Target, phenol hydroxylase from Acinetobacter (possibly one domain of it): MPVVSYQSNYVGQVRDSQDQFNGHQLLFIEWLGHFSIASPIAVLVKPEMTFQNLIDQVLAASSFVNVDDWKNIDWSKVKWTHFKKSMIVELNSSLAQAGISHKSMLTFETPALTGI
Starting binder, a nanobody: DVQLVESGGGSVQAGGSLRLSCAASGRSIINFVVAWFRQAPGKEREFVVAISTSSGRTSYADSVKGRFTISVDNAKDTVYLQMNSLKPEDTAVYYCAAVELTPDPYLEFEYWGLGTQVTVSS

Here is the predicted structure of the unmutated complex.
């Protein structure tokens, strides 16, 4: 059975057929001032993920943990930026509640840490 | 498990076109997100474009929107990047990356190619 006949009924499927990152959105995450790591990282995350879950499940599984400063982060004092605008983060709030959307750039900064 | 090999890079003058290929092997890339990233010397790696191989849903970086088009041929497990109206700023090593779509709450691009050089002269 040819695959072509399956597709022939919709020309515009690329735009409107369905959200096909399986409910995930693309998120770029940068740890500002830590030049020994490739940054930003790119991940697919669900919008209902909380910032606490992002830290514990995404960032803690990333190459960021290989930086000595990682173990010293006080997340209550981290400065968060979304598209270069400062934001107040409630760790139990979801990415969606904070206005984080598809292709967002999220930057966190640890001003007391030196980047080593 | 999945190996990615980029090809089609080269040198072109500004305003020109190139077509990159990302051939996957090992297993089928149906139900993956495949993306292109690029890195110029001394700069951070940046996102270019992604496609869902099952649905054809795409997402483009603003800097390439309208000039670049991504597509997939699932019969060949190959993703293509058509690059038109190229600018010197598009000069970089272009990397293909992939991640399998699963129900997990987050996914990280796990498979990476070695890259193909694109050079755009003015």
């Amino acid at each position: 059975m040819p695959v072509v006949s399956y597709q022939s009924n919709y020309v515009g499927q690329v735009r409107d057929s369905q959200d096909q990152f399986n409910g995930h959105q693309l998120l770029f995450i940068e740890w500002l001032g830590h030049f020994s790591i490739a940054s930003p990282i790119a991940v697919l995350v669900k919008p209902e993920m909380t910032f606490q879950n992002l830290i514990d499940q995404v960032l803690a599984a990333s190459s960021f943990v290989n930086v000595d400063d990682w173990k010293n982060i006080d997340w209550s004092k981290v400065k968060w930026t979304h598209f270069k605008k400062s934001m107040i983060v409630e760790l139990n709030s979801s990415l969606a509640q904070a206005g984080i959307s598809h292709k967002s750039m999220l930057t966190f900064e640890t001003p007391a840490l030196t980047g080593i | 498990d999945v190996q990615l090999v980029e090809s089609g890079g080269g040198s072109v003058q500004a305003g020109g076109s190139l077509r990159l290929s990302c051939a996957a092997s090992g297993r089928s890339i149906i139900n993956f997100v495949v993306a292109w990233f690029r890195q110029a010397p001394g700069k951070e790696r940046e996102f270019v474009v992604a496609i869902s191989t099952s649905s054809g849903r795409t997402s483009y970086a603003d800097s390439v929107k309208g000039r670049f088009t991504i597509s997939v041929d699932n019969a060949k497990d190959t993703v293509y990047l058509q690059m038109n109206s190229l600018k010197p700023e598009d000069t970089a090593v272009y990397y293909c990356a992939a991640v399998e779509l699963t129900p997990d709450p987050y996914l990280e691009f796990e498979y990476w190619g070695l890259g193909t050089q694109v050079t755009v002269s003015s």

Residues are numbered sequentially along each chain, so these are not standard antibody numbers. All structures and binding outcomes here are computed; none has been measured.

Look first at the target surface. Its strands offer a greasy strip: Leu26, Phe28, Ile41, Ala42, Val43, Leu44 and Val45. Beside it lie Phe21 and Met49 in loops, and Val58 and Ala61 in a helix. Polar and charged groups fringe the strip: Gln20, Asn22, His24, Glu30, Lys46, His102 and Lys103. The starting nanobody has no reliable modelled pose here, so we cannot say what its residues touch. It is our first reference, the design each new one must beat.

Would the p.Leu101Ile variant be a stronger or a weaker candidate for binding the target? Leu101 sits in CDR3, the nanobody's third binding loop, and its contacts are unknown at this stage.

Result: Weaker, it seems, by prediction, so the reference stays. Ile101 has no trustworthy pose either. The two side chains are equally greasy and differ only in branching, and no contacts are available to explain the drop.

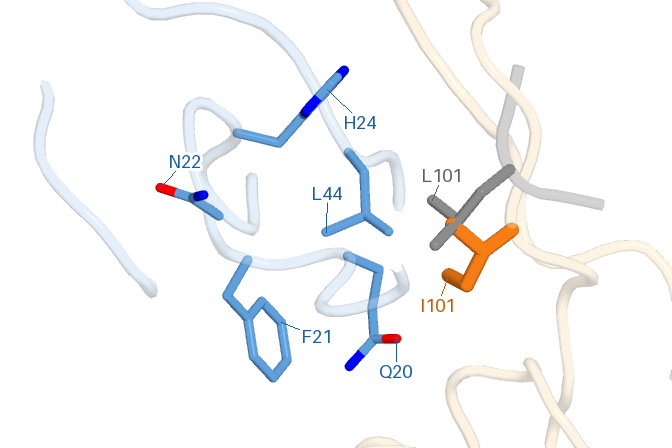
Close-up of p.Leu101Ile with the old side chain in gray, the new one in orange and target residues Gln20, Phe21, Asn22, His24 and Leu44 in blue. Here and below, any dashes link polar atoms that lie close in one sampled model; a bond that most other predictions lack is treated as absent in the text.

Is the design with p.Pro105Glu and p.Tyr106Phe worse at binding than the reference? Both swaps fall in CDR3, and neither old residue has a dependable contact to report.

Result: No, it is predicted to be better, and it becomes the reference. A usable pose appears. The binder's Glu105 forms a backbone-to-backbone hydrogen bond with Lys46, while Phe106 nestles against Val45, Met49, Gln57 and Val58. Losing tyrosine's hydroxyl probably suits that mostly greasy pocket, though the swaps arrive together and share the credit.

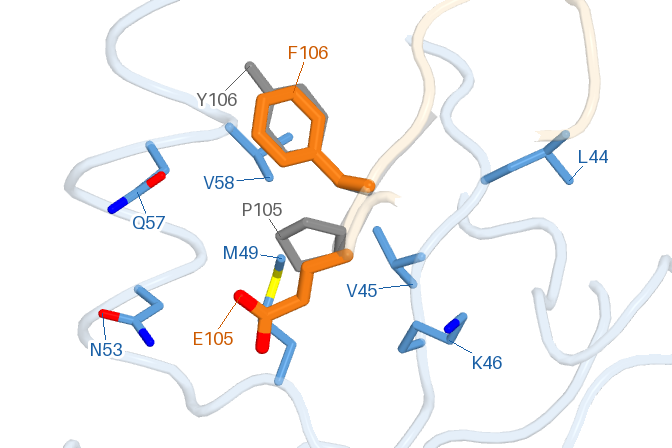
Close-up of p.Tyr106Phe and p.Pro105Glu near target residues Leu44, Val45, Lys46, Met49, Asn53, Gln57 and Val58.

How does binding shift, if at all, with p.Ser59Leu and p.Phe106Val together? Ser59, in CDR2, rests on the target's Phe21 and hydrogen-bonds to His102. Phe106 fills the pocket we have just met.

Result: It is predicted to shift sharply downward, and the reference stays. The model no longer places either residue with confidence. Valine is much smaller than phenylalanine and may leave the pocket underfilled, but leucine also replaces a hydrogen-bonding serine, and this design cannot separate the two.

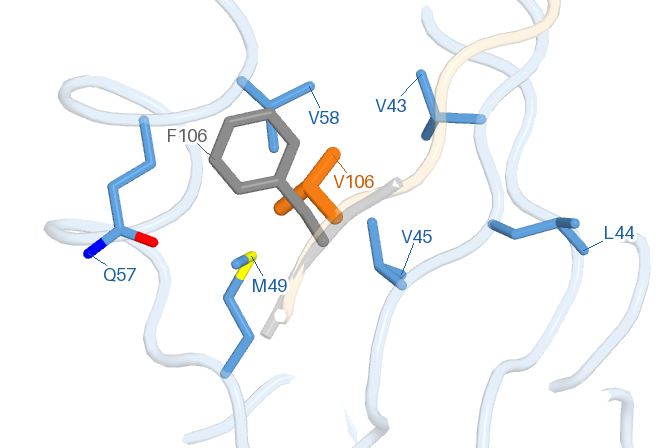
Close-up of p.Phe106Val near target residues Val43, Leu44, Val45, Met49, Gln57 and Val58.

Is p.Leu101Tyr a gain-of-affinity substitution? With a pose in hand, we can now see Leu101 leaning on the target's Phe21 and Asn22.

Result: No, it is predicted to reduce affinity, and the reference stays. Tyr101 has no dependable placement. Since isoleucine also loses here, against the earlier reference, the spot seems particular about side-chain shape, not just greasiness.

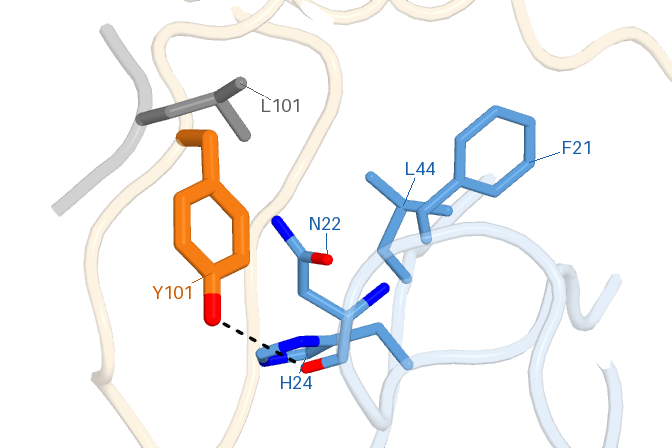
Close-up of p.Leu101Tyr near target residues Phe21, Asn22, His24 and Leu44.

Would the p.Ala50Glu variant be stronger or weaker? Ala50, in CDR2, is a small residue set against the target's Phe21.

Result: Weaker, it seems, by prediction, and the swap is dropped. The pose is lost. Glutamate is both larger and charged, a likely poor match for an aromatic neighbor.

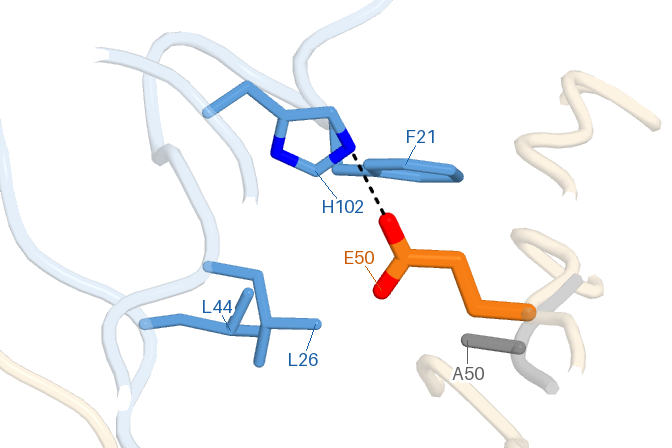
Close-up of p.Ala50Glu near target residues Phe21, Leu26, Leu44 and His102.

Is the p.Val99Ala variant worse at binding than the reference? Val99, in CDR3, only grazes the target's Leu44.

Result: No, the two are predicted to be comparable, and the reference is kept. Ala99 grazes Leu44 just as lightly. Elsewhere Phe109 gains contact with Leu44 while Leu101 loses Asn22. Trimming a side chain that does little probably costs little.

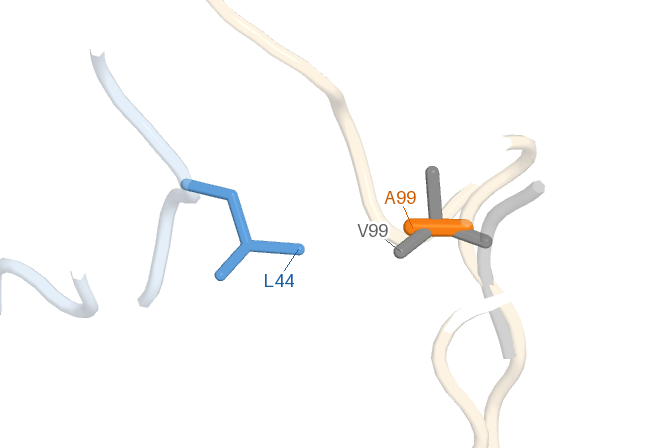
Close-up of p.Val99Ala near target residue Leu44.

Can you tell how binding shifts, if at all, with p.Pro103Asp? Pro103, in CDR3, has only a marginal contact with the target's Lys46.

Result: It is predicted to shift strongly upward, and this design is the new reference. The backbone of Asp103 now hydrogen-bonds to Lys46, and the neighboring Thr102 backbone does the same to Asn22. A negative charge near a lysine is plausibly welcome too, although no salt bridge is seen.

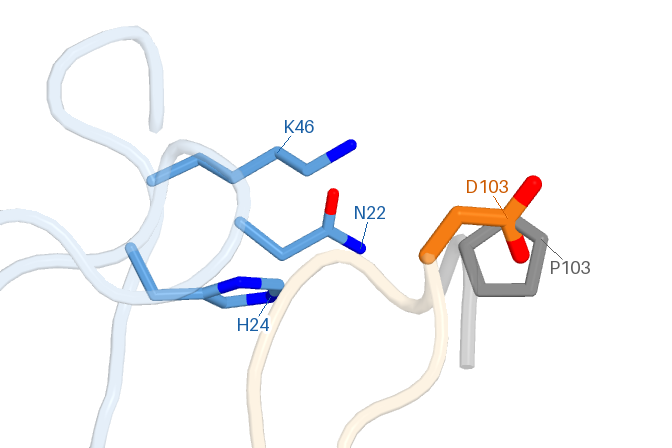
Close-up of p.Pro103Asp near target residues Asn22, His24 and Lys46.

Are p.Leu107Ile and p.Phe109Met, both in CDR3, gain-of-affinity substitutions as a pair? Leu107 touches the target's His24 and Leu44 and shares a backbone-to-backbone hydrogen bond with Leu44. Phe109 lies against Leu26 and Ala42.

Result: No, the pair is predicted to reduce affinity, and the reference stays. Ile107 keeps every contact of its predecessor. Met109 gains a backbone-to-backbone hydrogen bond with Ala42 but loses Leu26. Framework contacts also rearrange: Phe37 meets Phe28 and Phe47 meets Lys103, while the Asp62 salt bridge to Lys103 disappears. The missing aromatic ring at 109 may matter, but the pair leaves that unproven.

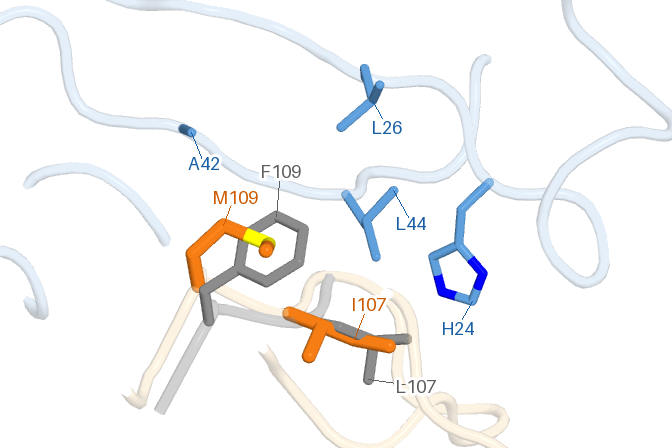
Close-up of p.Leu107Ile and p.Phe109Met near target residues His24, Leu26, Ala42 and Leu44.

Would p.Ser52Asp with p.Asp103Glu make a stronger or a weaker candidate? Ser52, in CDR2, sits against the target's Phe21, and Asp103 holds Lys46 through its backbone.

Result: Neither; the design is predicted to be about equivalent, and the reference stays. Asp52 still meets Phe21, as Ala50 now does. Glu103 keeps the backbone bond and adds a salt bridge with Lys46 and a hydrogen bond to Asn22. Extra contacts, then, need not mean a better prediction; perhaps either acid satisfies this lysine.

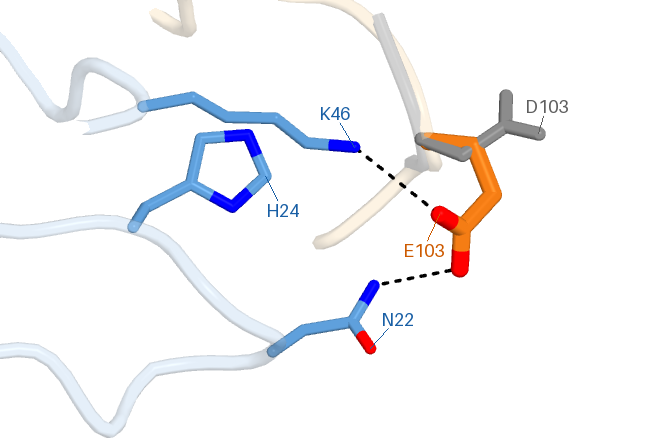
Close-up of p.Asp103Glu near target residues Asn22, His24 and Lys46.

Is the p.Ser59Arg variant worse at binding than the reference? Recall that Ser59 touches Phe21 and hydrogen-bonds to His102 on the target.

Result: Yes, it is predicted to be far worse, and it is set aside. No reliable pose survives. Arginine is far bulkier than serine, so crowding is a fair guess, and one that would also fit the earlier failure containing leucine here.

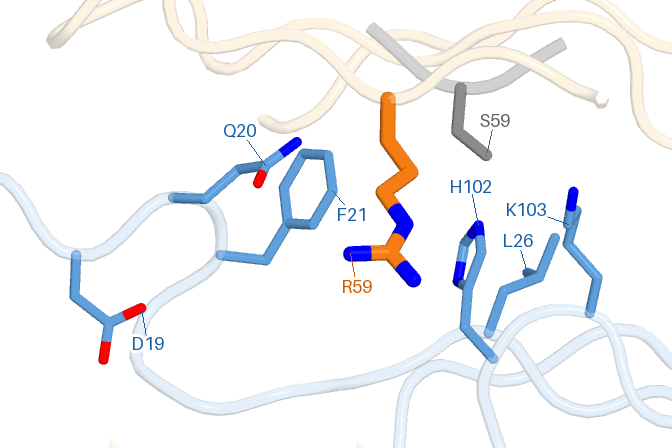
Close-up of p.Ser59Arg near target residues Asp19, Gln20, Phe21, Leu26, His102 and Lys103.

What shift, if any, does p.Phe109Asp bring? Phe109 is the aromatic residue lying against the target's Leu26 and Ala42.

Result: A large downward one, by prediction, and the reference stays. The modelled interface falls apart. Aspartate puts a charge where the target presents greasy side chains, which is probably the trouble.

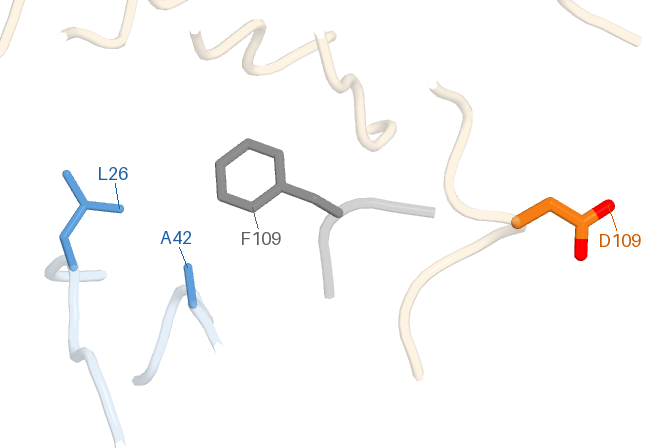
Close-up of p.Phe109Asp, laid onto the earlier design's pose, near target residues Leu26 and Ala42.

Are p.Ala50Asp and p.Val99Trp together a gain-of-affinity change? In the reference, Ala50 makes slight contact with the target's Phe21, and Val99 makes slight contact with Leu44.

Result: No, affinity is predicted to fall far, and the reference stays. Neither new residue has a dependable position. The charge at 50 echoes the glutamate that loses there alone, but tryptophan's bulk at 99 could be equally to blame.

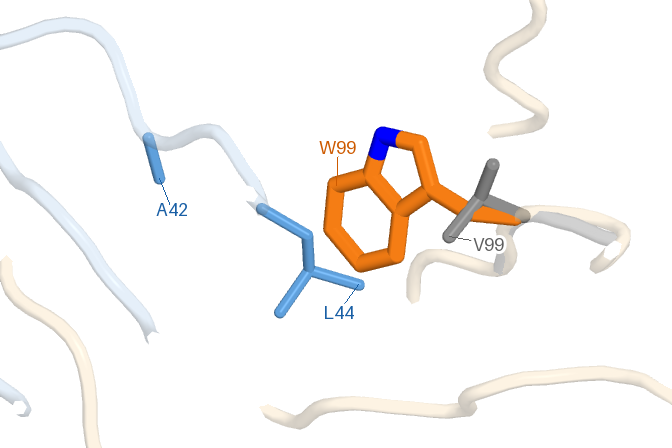
Close-up of p.Val99Trp, laid onto the earlier design's pose, near target residues Ala42 and Leu44.

Would the p.Leu107Gly variant be stronger or weaker? Leu107 touches His24 and Leu44 with its side chain and bonds to Leu44 through its backbone.

Result: Stronger, it seems, by prediction, and it becomes the reference. Gly107 keeps the backbone-to-backbone bond and gives up the side-chain contacts. Val99 now settles on Leu44, Phe37 on Phe28 and Phe47 on Lys103, though Asp62 loses its salt bridge to Lys103. Removing bulk may let neighbors sit closer.

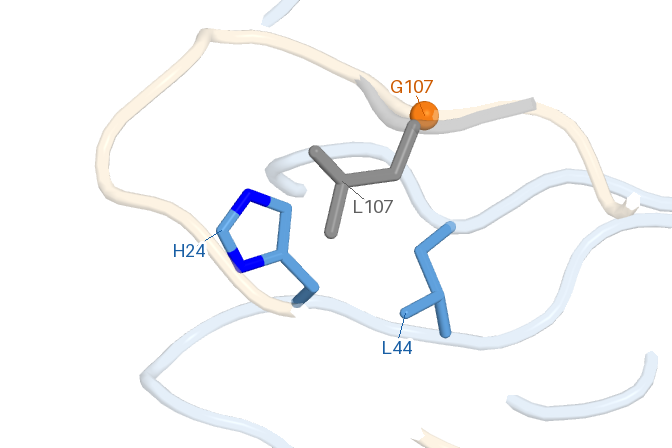
Close-up of p.Leu107Gly near target residues His24 and Leu44.

Is the design with p.Asp103Lys and p.Glu105Leu worse than the reference? Asp103 and Glu105 both hold the target's Lys46 through backbone hydrogen bonds.

Result: Yes, it is predicted to be far worse, and it goes no further. Lys103 keeps its backbone bond, but Leu105 loses its own and merely brushes Gln57. Backbone bonds from Thr102 to Asn22 and from Asp104 to His24 vanish as well, and a new salt bridge between Lys65 and the target's Asp16 does not compensate. Lysine facing lysine likely repels, though the pair shares the blame.

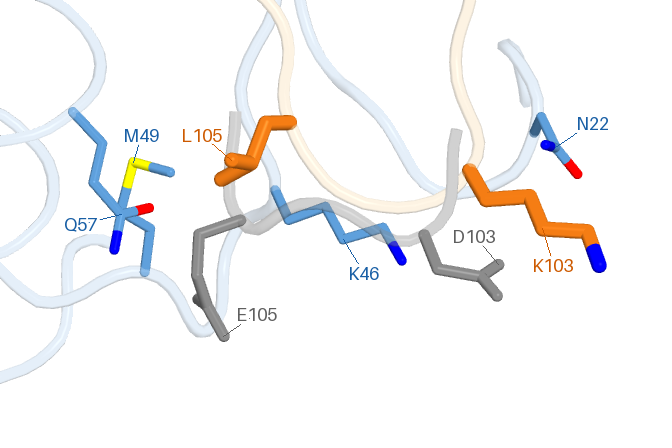
Close-up of p.Glu105Leu and p.Asp103Lys near target residues Asn22, Lys46, Met49 and Gln57.

How does binding shift, if at all, with p.Arg57Tyr and p.Glu110Asn? Arg57, in CDR2, lies on the target's Gln20; Glu110, in CDR3, has no steady target contact.

Result: It is predicted to shift upward, and this design becomes the reference. Tyr57 keeps Gln20 and reaches Phe21 as well, while Asn110 still touches nothing steadily. An aromatic ring beside Phe21 is a plausible benefit, but the swaps are not tested apart.

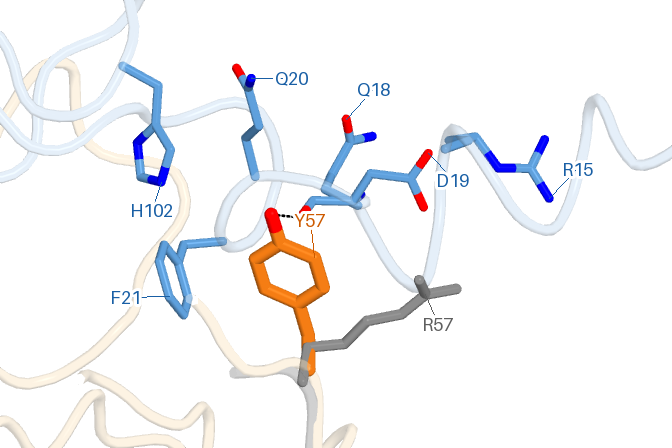
Close-up of p.Arg57Tyr near target residues Arg15, Gln18, Asp19, Gln20, Phe21 and His102.

Is p.Phe106Trp a gain-of-affinity substitution? Phe106 still occupies its pocket of Val45, Met49, Gln57 and Val58.

Result: No, affinity is predicted to be about unchanged, and the reference stays. Trp106 keeps all four contacts and adds Ala61, while Asp103 loses its backbone bond to Lys46. The pocket seems to accept either large aromatic ring.

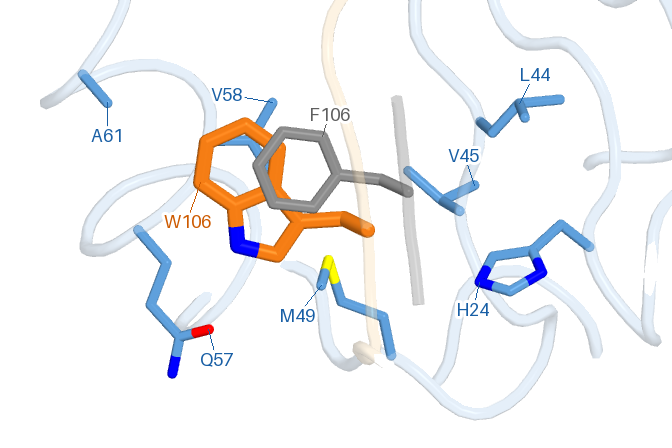
Close-up of p.Phe106Trp near target residues His24, Leu44, Val45, Met49, Gln57, Val58 and Ala61.

The best design overall is therefore the one carrying p.Arg57Tyr, p.Pro103Asp, p.Pro105Glu, p.Tyr106Phe, p.Leu107Gly and p.Glu110Asn, predicted to be far better than the start: DVQLVESGGGSVQAGGSLRLSCAASGRSIINFVVAWFRQAPGKEREFVVAISTSSGYTSYADSVKGRFTISVDNAKDTVYLQMNSLKPEDTAVYYCAAVELTDDEFGEFNYWGLGTQVTVSS

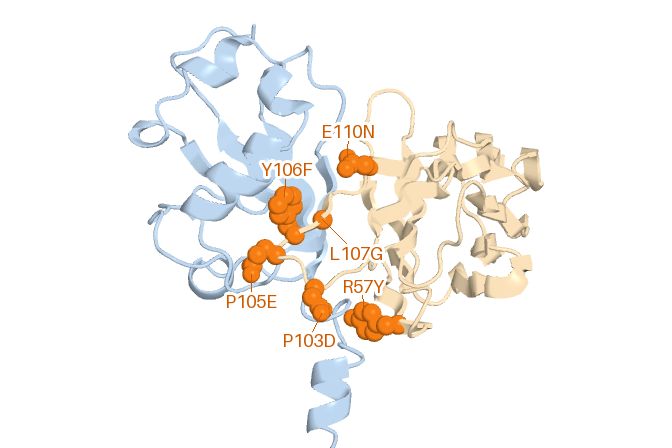
The whole final complex, with the target in pale blue, the binder in pale orange and the side chains that differ from the start as orange spheres.

So what does this target want from a binder? The predictions favor a large aromatic at 106 for the Val45, Met49 and Val58 pocket, and phenylalanine at 109 against Leu26 and Ala42, where a charge is costly. They favor leucine at 101, and small residues at 50 and 59 around Phe21, with serine at 59 also reaching His102. Near Lys46, they favor an acid at 103, and backbone bonding from 103 and 105. Glycine works at 107, where the backbone bond to Leu44 remains. Tyrosine at 57 looks promising, with its credit still shared. Position 99 tolerates valine or alanine; tryptophan there is doubtful. Avoid acids at 50, bulk at 59 and, more tentatively, lysine at 103. Two places remain uneasy in the final model: the binder's Glu44 lies near Glu30, and its Lys65 near Lys103, each a pairing of like charges.